Q: What are the target and the starting design?

A: The target is a DUF4031 domain-containing protein from Cellulosimicrobium, possibly just one domain of it: MTVLIDPPAWPAHGTLFSHLVSDASLAELHAFAASIGVSPRAFDLDHYDVAAERYDVAVAAGAVPVGGRELARRLGASGLRVPG

The starting design is an antibody Fv: VH: DVQLQESGPSLVKPSQTLSLTCSVTGDFNPYDDYSWIRKFPGNRLEYMGYVYLKGKTGYNPSLKSRISITRDTSKNQYYLDLNSVTTEDTATYYCANDNDYYWGQGTLVTVSA VL: DIVLTQSPATLSVTPGNSVSLSCRASQSVDYLLHWYQQKSHESPRLLIKAVSLRASGIPSRFSGSGSGTDFTLSINSVETEDFGMYFCQQAVSDPWTFGGGTKLEIK

Predicted structure:
């Protein structure tokens, strides 16, 4: 069970965003996001959008940094990905 | 930590607009979202709506034609306007942070003639 | 709207005993179910977020469990400071909704 995060590279709303996913379950993902103060409003089907200001908190809390390609691969392999 | 404080009138006449301010201190994350929630007599809580990121809003459909939630990021303030109030809008009004779930102390607003 | 039904409406307990409070949802709210405590003349205080994650500073006698539509807040060895109102809240579907509350009072 691993929560993964990619670098804050996606421009939105005047900052950069990362994607936060679980390779195991949405239950793990929701609990992790709640533990680091990421609002349910940031959830989008299979991931959370995390602003750059919370990236270091996520990594300190145990999210594993991976590149965006690896994050997408792990999400796909987990069966949690929602095509879209 | 953040601290939230609601301010505004405690008495509003029917048909007027209820306007409240939520002042936030200690919050340095401009990407947190804030909401307004009210508690009616009898302990029923109602989620009124939110402002997300830098201005995206969502409103409870029961209030959609009457409610407006806005923010001023330079003042770290969040605003509730509720138009055309009736006595059924009498409630304690709270603002809250939806990231870490801090609530303000609440302000009782009575709507009466 | 997702309706959250809390039971019982009132729960009387002697300090030192343990209790469970129920929250049932009209449809699945898996994992985005929160619990609050509200004492007289105070604002709600978050106890449990995301079904089972205790908020910072919340004593370990509070725990949450459940999935799908059925959720429980457990208080082991109730203390006198625990008396008050308890609310569940879902954060899955707009509008977010609250349960009607359970009043925990001294027996």

Numbering is sequential along each chain. Antibody residues carry VH or VL, and unlabelled residues belong to the target.

Q: Where does the antibody sit?

A: VL lies along the target helix bearing A27, H30, A34 and S35. Both chains meet around P40 and R41, while VH extends to the H13 loop and the helix bearing E53 and R54. All structures and effects here are computed, not measured. Each trial is compared with the reference, the best design up to that point.

Q: The first trial combines VH Y31->D in CDR-H1 with VL D94->Q in CDR-L3. What happens?

A: The pair is predicted to bind better and becomes the reference. VH Y31 hydrogen-bonded to the backbone of H13 and G14 and lay against H13, T15, A51 and E53. The aspartate instead rests against A51 and R54, forming a salt bridge with R54, while VH D100 loses its own. VL Q94 gives up the salt bridge to R41, but VH D98 gains one. The charge pairing may be better arranged, though neither replacement can be credited alone.

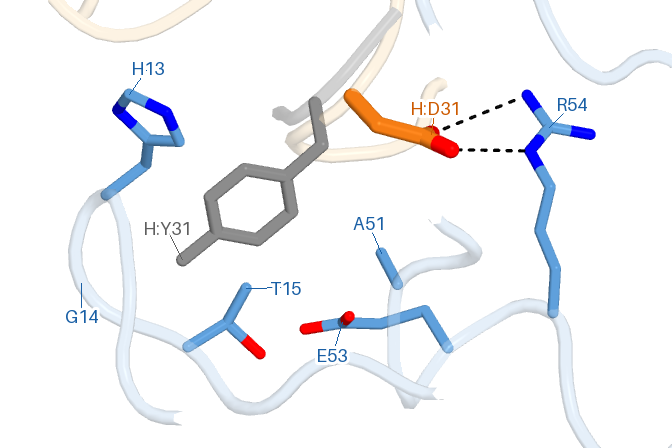
VH Y31->D is shown near H13, G14, T15, A51, E53 and R54, with the old side chain gray, the new one orange and target residues blue. In every panel, a dashed line is a polar contact in that particular model; a bond that most other predictions lack is treated as absent in the text.

Q: What about VH S35->V in CDR-H1 with VL Y31->E in CDR-L1?

A: The calculation strongly disfavors them. Serine and valine at VH 35 both only graze R41. VL Y31 rested on A27, which glutamate hardly reaches, and VH D31 loses its close fit against R54. A charged side chain is a plausible mismatch for alanine's methyl group, but the valine may also contribute.

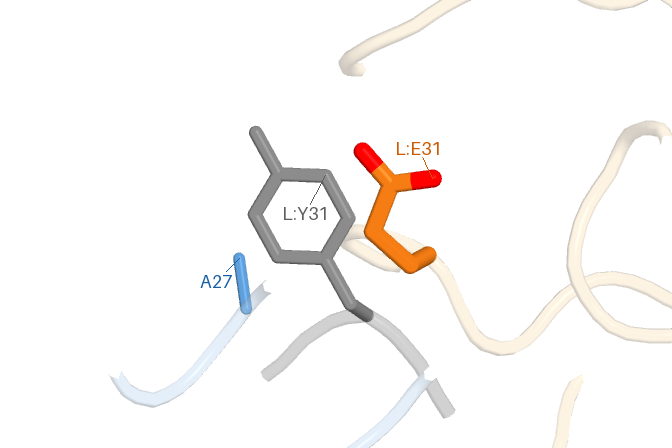
VL Y31->E is shown beside A27.

Q: And VL Y31->M with VL A91->F in CDR-L3?

A: This variant is predicted to bind worse. Methionine does not hold the tyrosine's contact with A27. VL A91 sat against P40, yet the much larger phenylalanine only brushes it. Perhaps the ring cannot fit where the methyl group did, although either lost contact could matter.

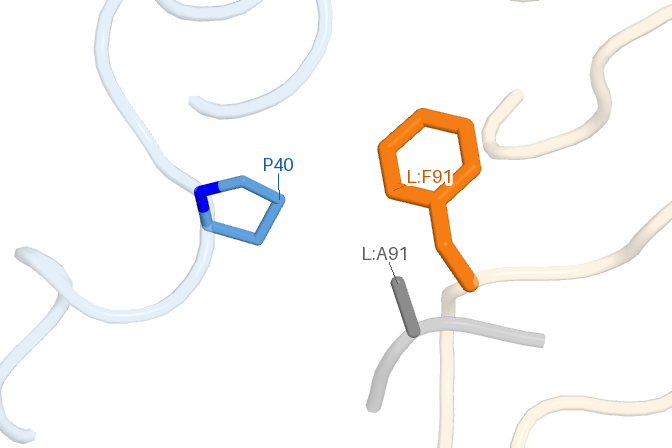
VL A91->F is shown beside P40.

Q: How does VH Y52->D in CDR-H2 fare?

A: It is predicted to be deleterious. The tyrosine lay against R41, whereas aspartate finds no lasting partner. VH D31 also slips from A51 and R54 toward the like-charged E53. An aromatic face can support arginine's flat guanidinium group, and a short acid apparently cannot substitute here.

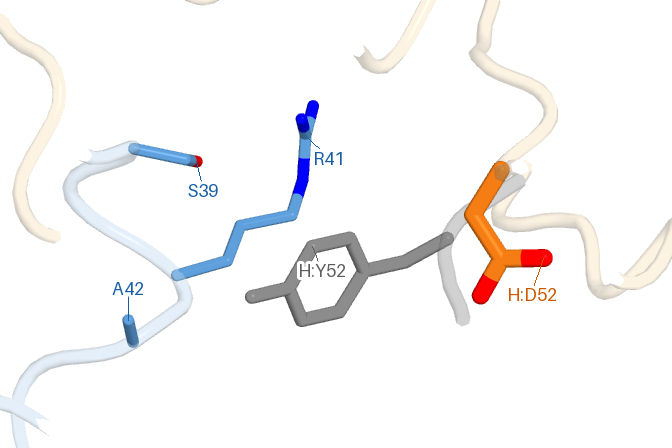
VH Y52->D is shown with S39, R41 and A42.

Q: What comes of VH D31->E together with VH L53->F in CDR-H2?

A: The calculation disfavors the combination. Glutamate loses the R54 salt bridge and the fit against A51, ending up near E53. VH L53 touched H13 and F17, but phenylalanine keeps only H13. The extra methylene at VH 31 may misplace the charge, though the two effects are not separated.

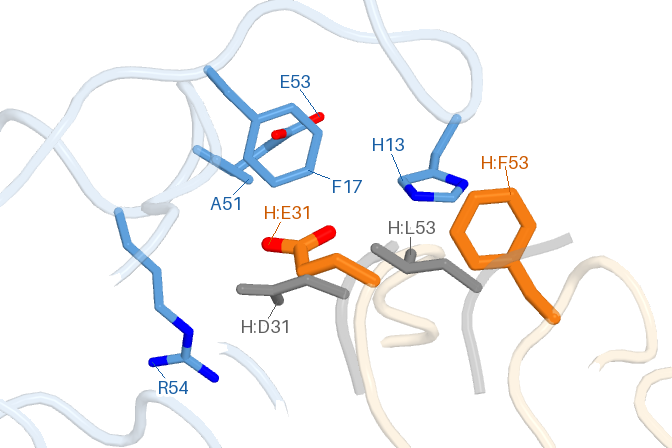
VH D31->E and VH L53->F are shown among H13, F17, A51, E53 and R54.

Q: Next is VH D98->T in CDR-H3 with VL Y31->W. What is the result?

A: Predicted binding is worse. Tryptophan covers A27 as tyrosine did. Threonine, however, cannot form the salt bridge with R41 and merely skims P40, and VH D33 no longer nestles against R41. Weaker support for that arginine is the likelier cause, but tryptophan is not tried alone.

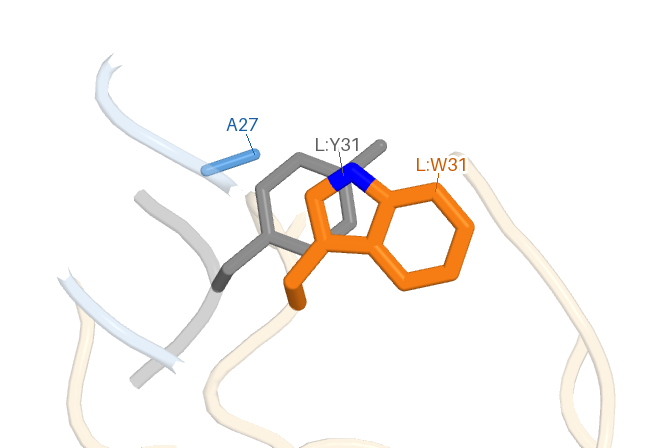
VL Y31->W is shown beside A27.

Q: What does VH Y50->F in CDR-H2 do?

A: It is predicted to be neutral, and the reference keeps tyrosine. Phenylalanine lies against R41 in the same way, suggesting that the hydroxyl contributes little.

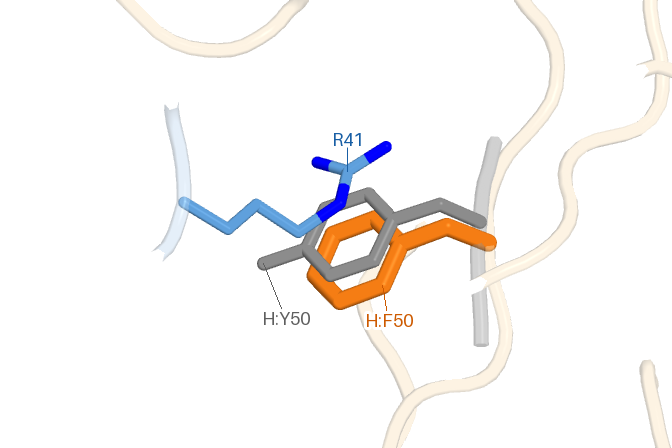
VH Y50->F is shown beside R41.

Q: And the framework replacement VL K49->R?

A: It is disfavored by the calculation. Both lysine and arginine touch A34 and donate a hydrogen bond to its backbone, so the contacts do not explain the difference.

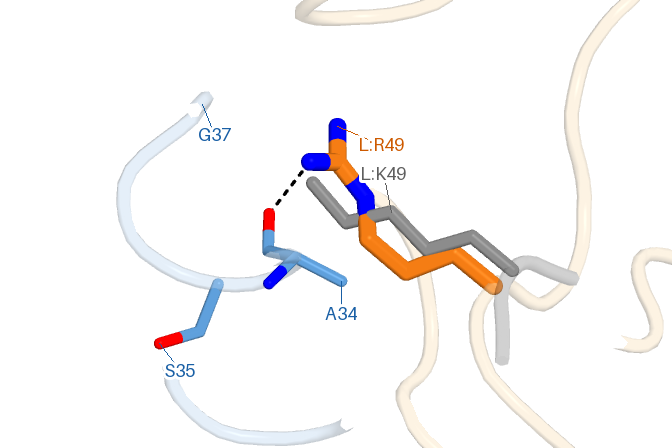
VL K49->R is shown with A34, S35 and G37.

Q: How does VL W96->Y in CDR-L3 turn out?

A: The design is predicted to bind worse. Tryptophan spanned P40 and R41. Tyrosine stays against R41 and adds a hydrogen bond to it, but lets go of P40. VH D31 and VH D33 also fit less closely against R54 and R41, respectively. The broad indole surface seems worth more than the new bond.

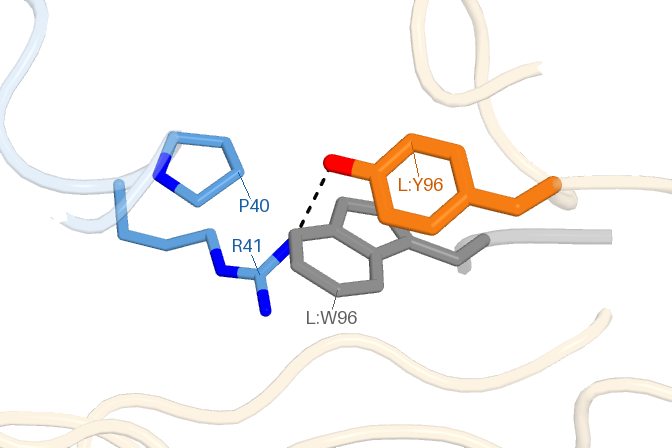
VL W96->Y is shown with P40 and R41.

Q: What follows from VH D31->K?

A: This replacement is predicted to be deleterious. Lysine touches T15 and forms a salt bridge with E53, abandoning A51 and R54. Nearby, VH P30 loses E53, and VH D33 loosens against S39 and R41. One salt bridge replaces another, but aspartate appears to seat the surrounding loop better.

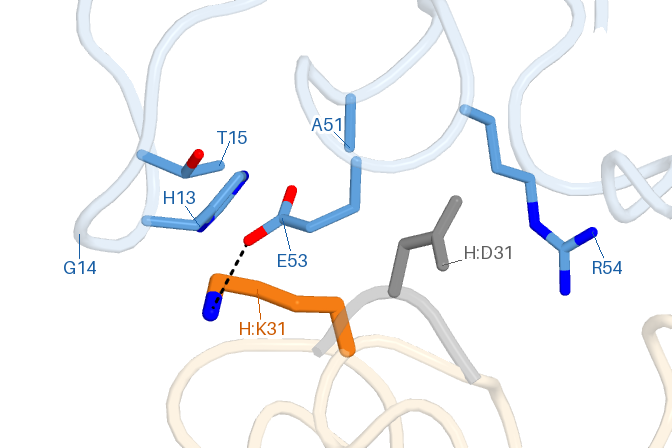
VH D31->K is shown near H13, G14, T15, A51, E53 and R54.

Q: What about VH Y50->D?

A: The calculation disfavors it. Aspartate trades the ring's contact with R41 for a salt bridge, while VH D31 leaves A51 and R54 and approaches E53. Since phenylalanine is tolerated, this position seems to need an aromatic surface more than a complementary charge.

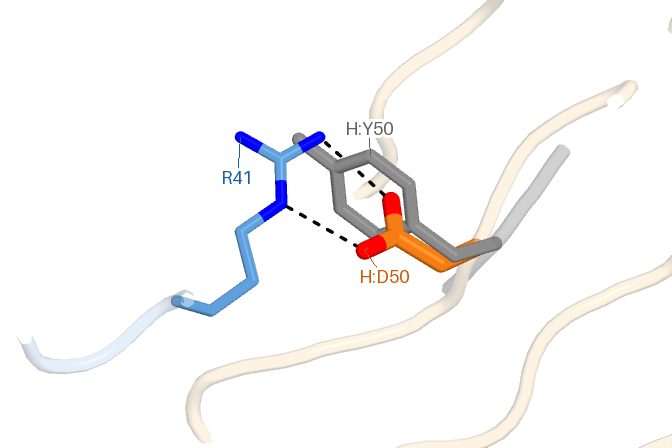
VH Y50->D is shown beside R41.

Q: And VH N29->S in CDR-H1?

A: It is predicted to be beneficial and is carried into the reference. Asparagine pressed against R54, while the smaller serine makes only glancing contact. Across the interface, VL A50 comes against A31. Relief of crowding is possible, but the contacts offer no clear explanation.

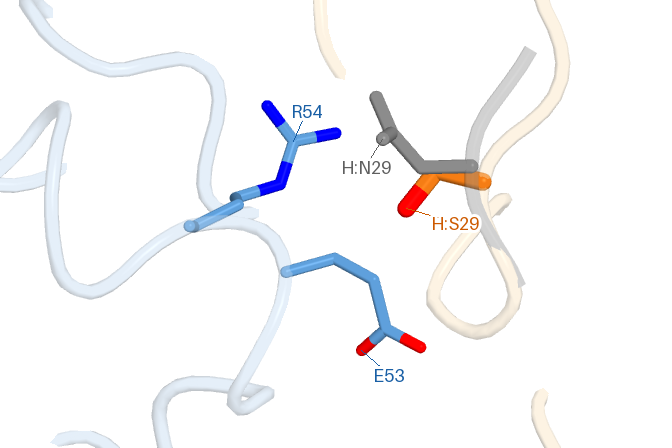
VH N29->S is shown with E53 and R54.

Q: How do VH Y50->L and VH D98->E fare together?

A: They are predicted to bind far worse. The tyrosine and aspartate both engaged R41, but the variant has no reliably modelled binding position, so its contacts cannot be read. Removing the ring while lengthening the acid may disrupt the arginine's pocket.

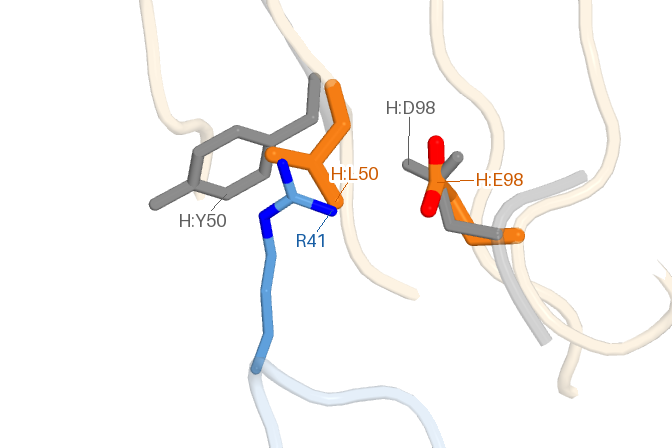
VH D98->E and VH Y50->L are shown near R41, with the variant laid onto the earlier design's pose.

Q: What is the effect of VH K54->P with VH K56->E, both in CDR-H2?

A: The calculation favors the pair, which joins the reference. VH K54 already touched H13, and proline keeps that contact while its backbone gains a hydrogen bond to the histidine. VH K56 had no persistent partner, whereas glutamate settles against H13. The VL A50 contact with A31 disappears. Proline may stiffen the loop, and removing two lysines may suit an arginine-bearing site, but their shares are unknown.

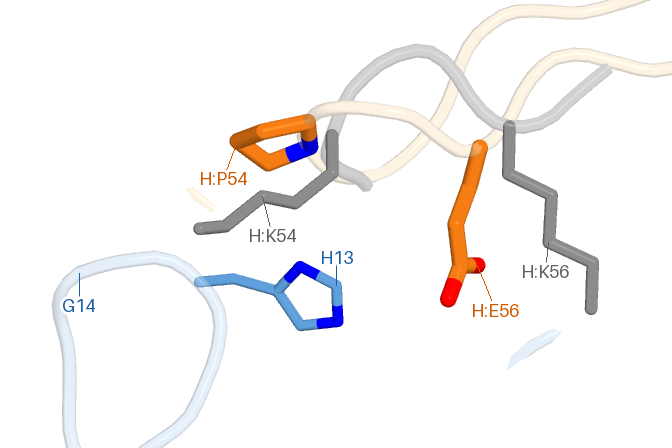
VH K54->P and VH K56->E are shown with H13 and G14.

Q: What happens with VH Y50->K?

A: It is predicted to be severely deleterious. Tyrosine supported R41, and with lysine the complex can no longer be modelled with confidence. The likely reason is that it both removes the ring and brings a positive charge toward the arginine.

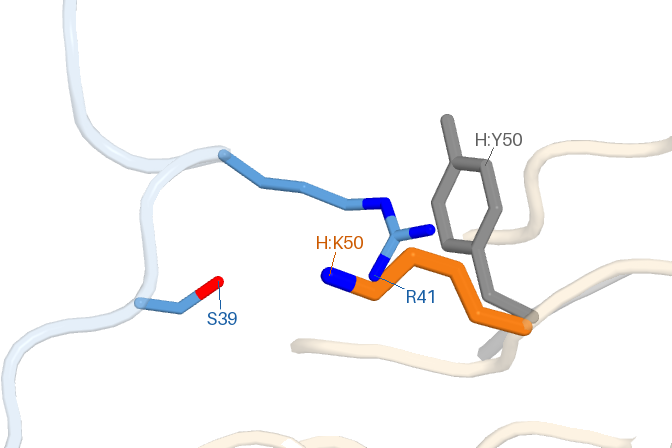
VH Y50->K is shown near S39 and R41, with the variant laid onto the earlier design's pose.

Q: And VH Y52->A with VH N99->S in CDR-H3?

A: Predicted binding is much worse. Alanine loses the ring's contact with R41. Serine preserves asparagine's hydrogen bond to the G37 backbone, but not its snug fit there. VH P30, VH D31 and VH D33 also lose contacts, and new bonds from VH D32 to R54 and VH Y47 to R41 do not compensate. The result fits a need for the ring at VH 52, though serine may add to the cost.

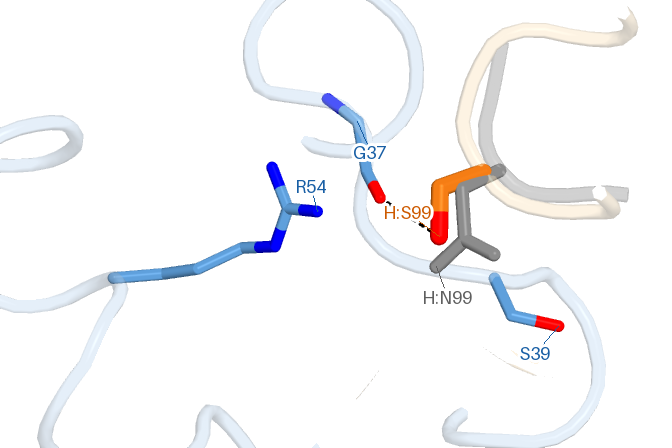
VH N99->S is shown with G37, S39 and R54.

Q: What does VH S35->D give?

A: It is disfavored by the calculation. Where serine hardly reached R41, aspartate forms a salt bridge, and VH Y47 adds a hydrogen bond to the same arginine. These gains do not explain the outcome. Possibly it is costly to bury another acid where VH D33 and VH D98 already pair with R41.

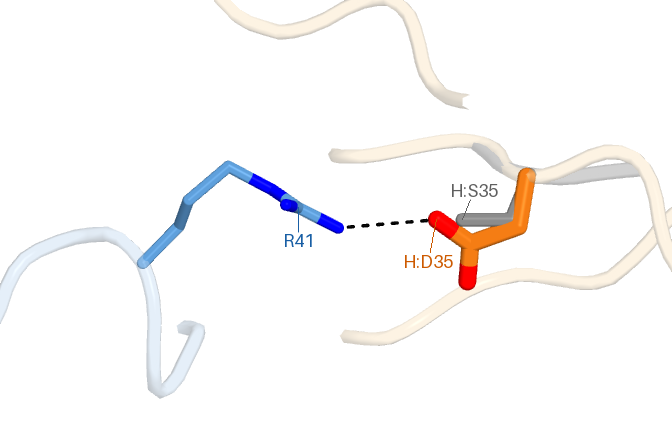
VH S35->D is shown beside R41.

Q: Which design is best overall?

A: The one carrying VH N29->S, VH Y31->D, VH K54->P, VH K56->E and VL D94->Q. It is predicted to bind far better than the start, with a confidently modelled interface.

Its sequences are: VH: DVQLQESGPSLVKPSQTLSLTCSVTGDFSPDDDYSWIRKFPGNRLEYMGYVYLPGETGYNPSLKSRISITRDTSKNQYYLDLNSVTTEDTATYYCANDNDYYWGQGTLVTVSA VL: DIVLTQSPATLSVTPGNSVSLSCRASQSVDYLLHWYQQKSHESPRLLIKAVSLRASGIPSRFSGSGSGTDFTLSINSVETEDFGMYFCQQAVSQPWTFGGGTKLEIK

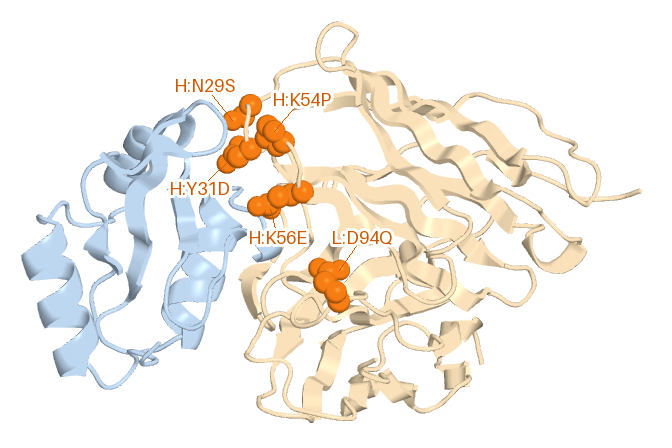
The whole final complex is shown with the target pale blue, the antibody pale orange and the side chains that differ from the start as orange spheres.

Q: What does this target want from a binder?

A: The predictions favor enclosing R41 with aromatic rings and short acids. That means tyrosine or phenylalanine at VH 50, tyrosine at VH 52, aspartates at VH 33 and VH 98, and tryptophan at VL 96, which also covers P40.

Around that center, they favor aspartate at VH 31 facing R54 and a small serine at VH 29. The best design meets H13 with VH L53, VH P54 and VH E56, and G37 with VH N99. It also keeps VL Y31 on A27, a small VL A91 at P40 and VL K49 at the A34 backbone. Several of these positions are changed only in pairs, so their individual preferences are less certain.

The calculations argue against trading the rings around R41 for charged or small side chains, above all lysine at VH 50. They also disfavor an added acid at VH 35, lysine at VH 31 and arginine at VL 49. Here a new salt bridge or hydrogen bond is no guarantee of better predicted binding, especially when it costs a close fit.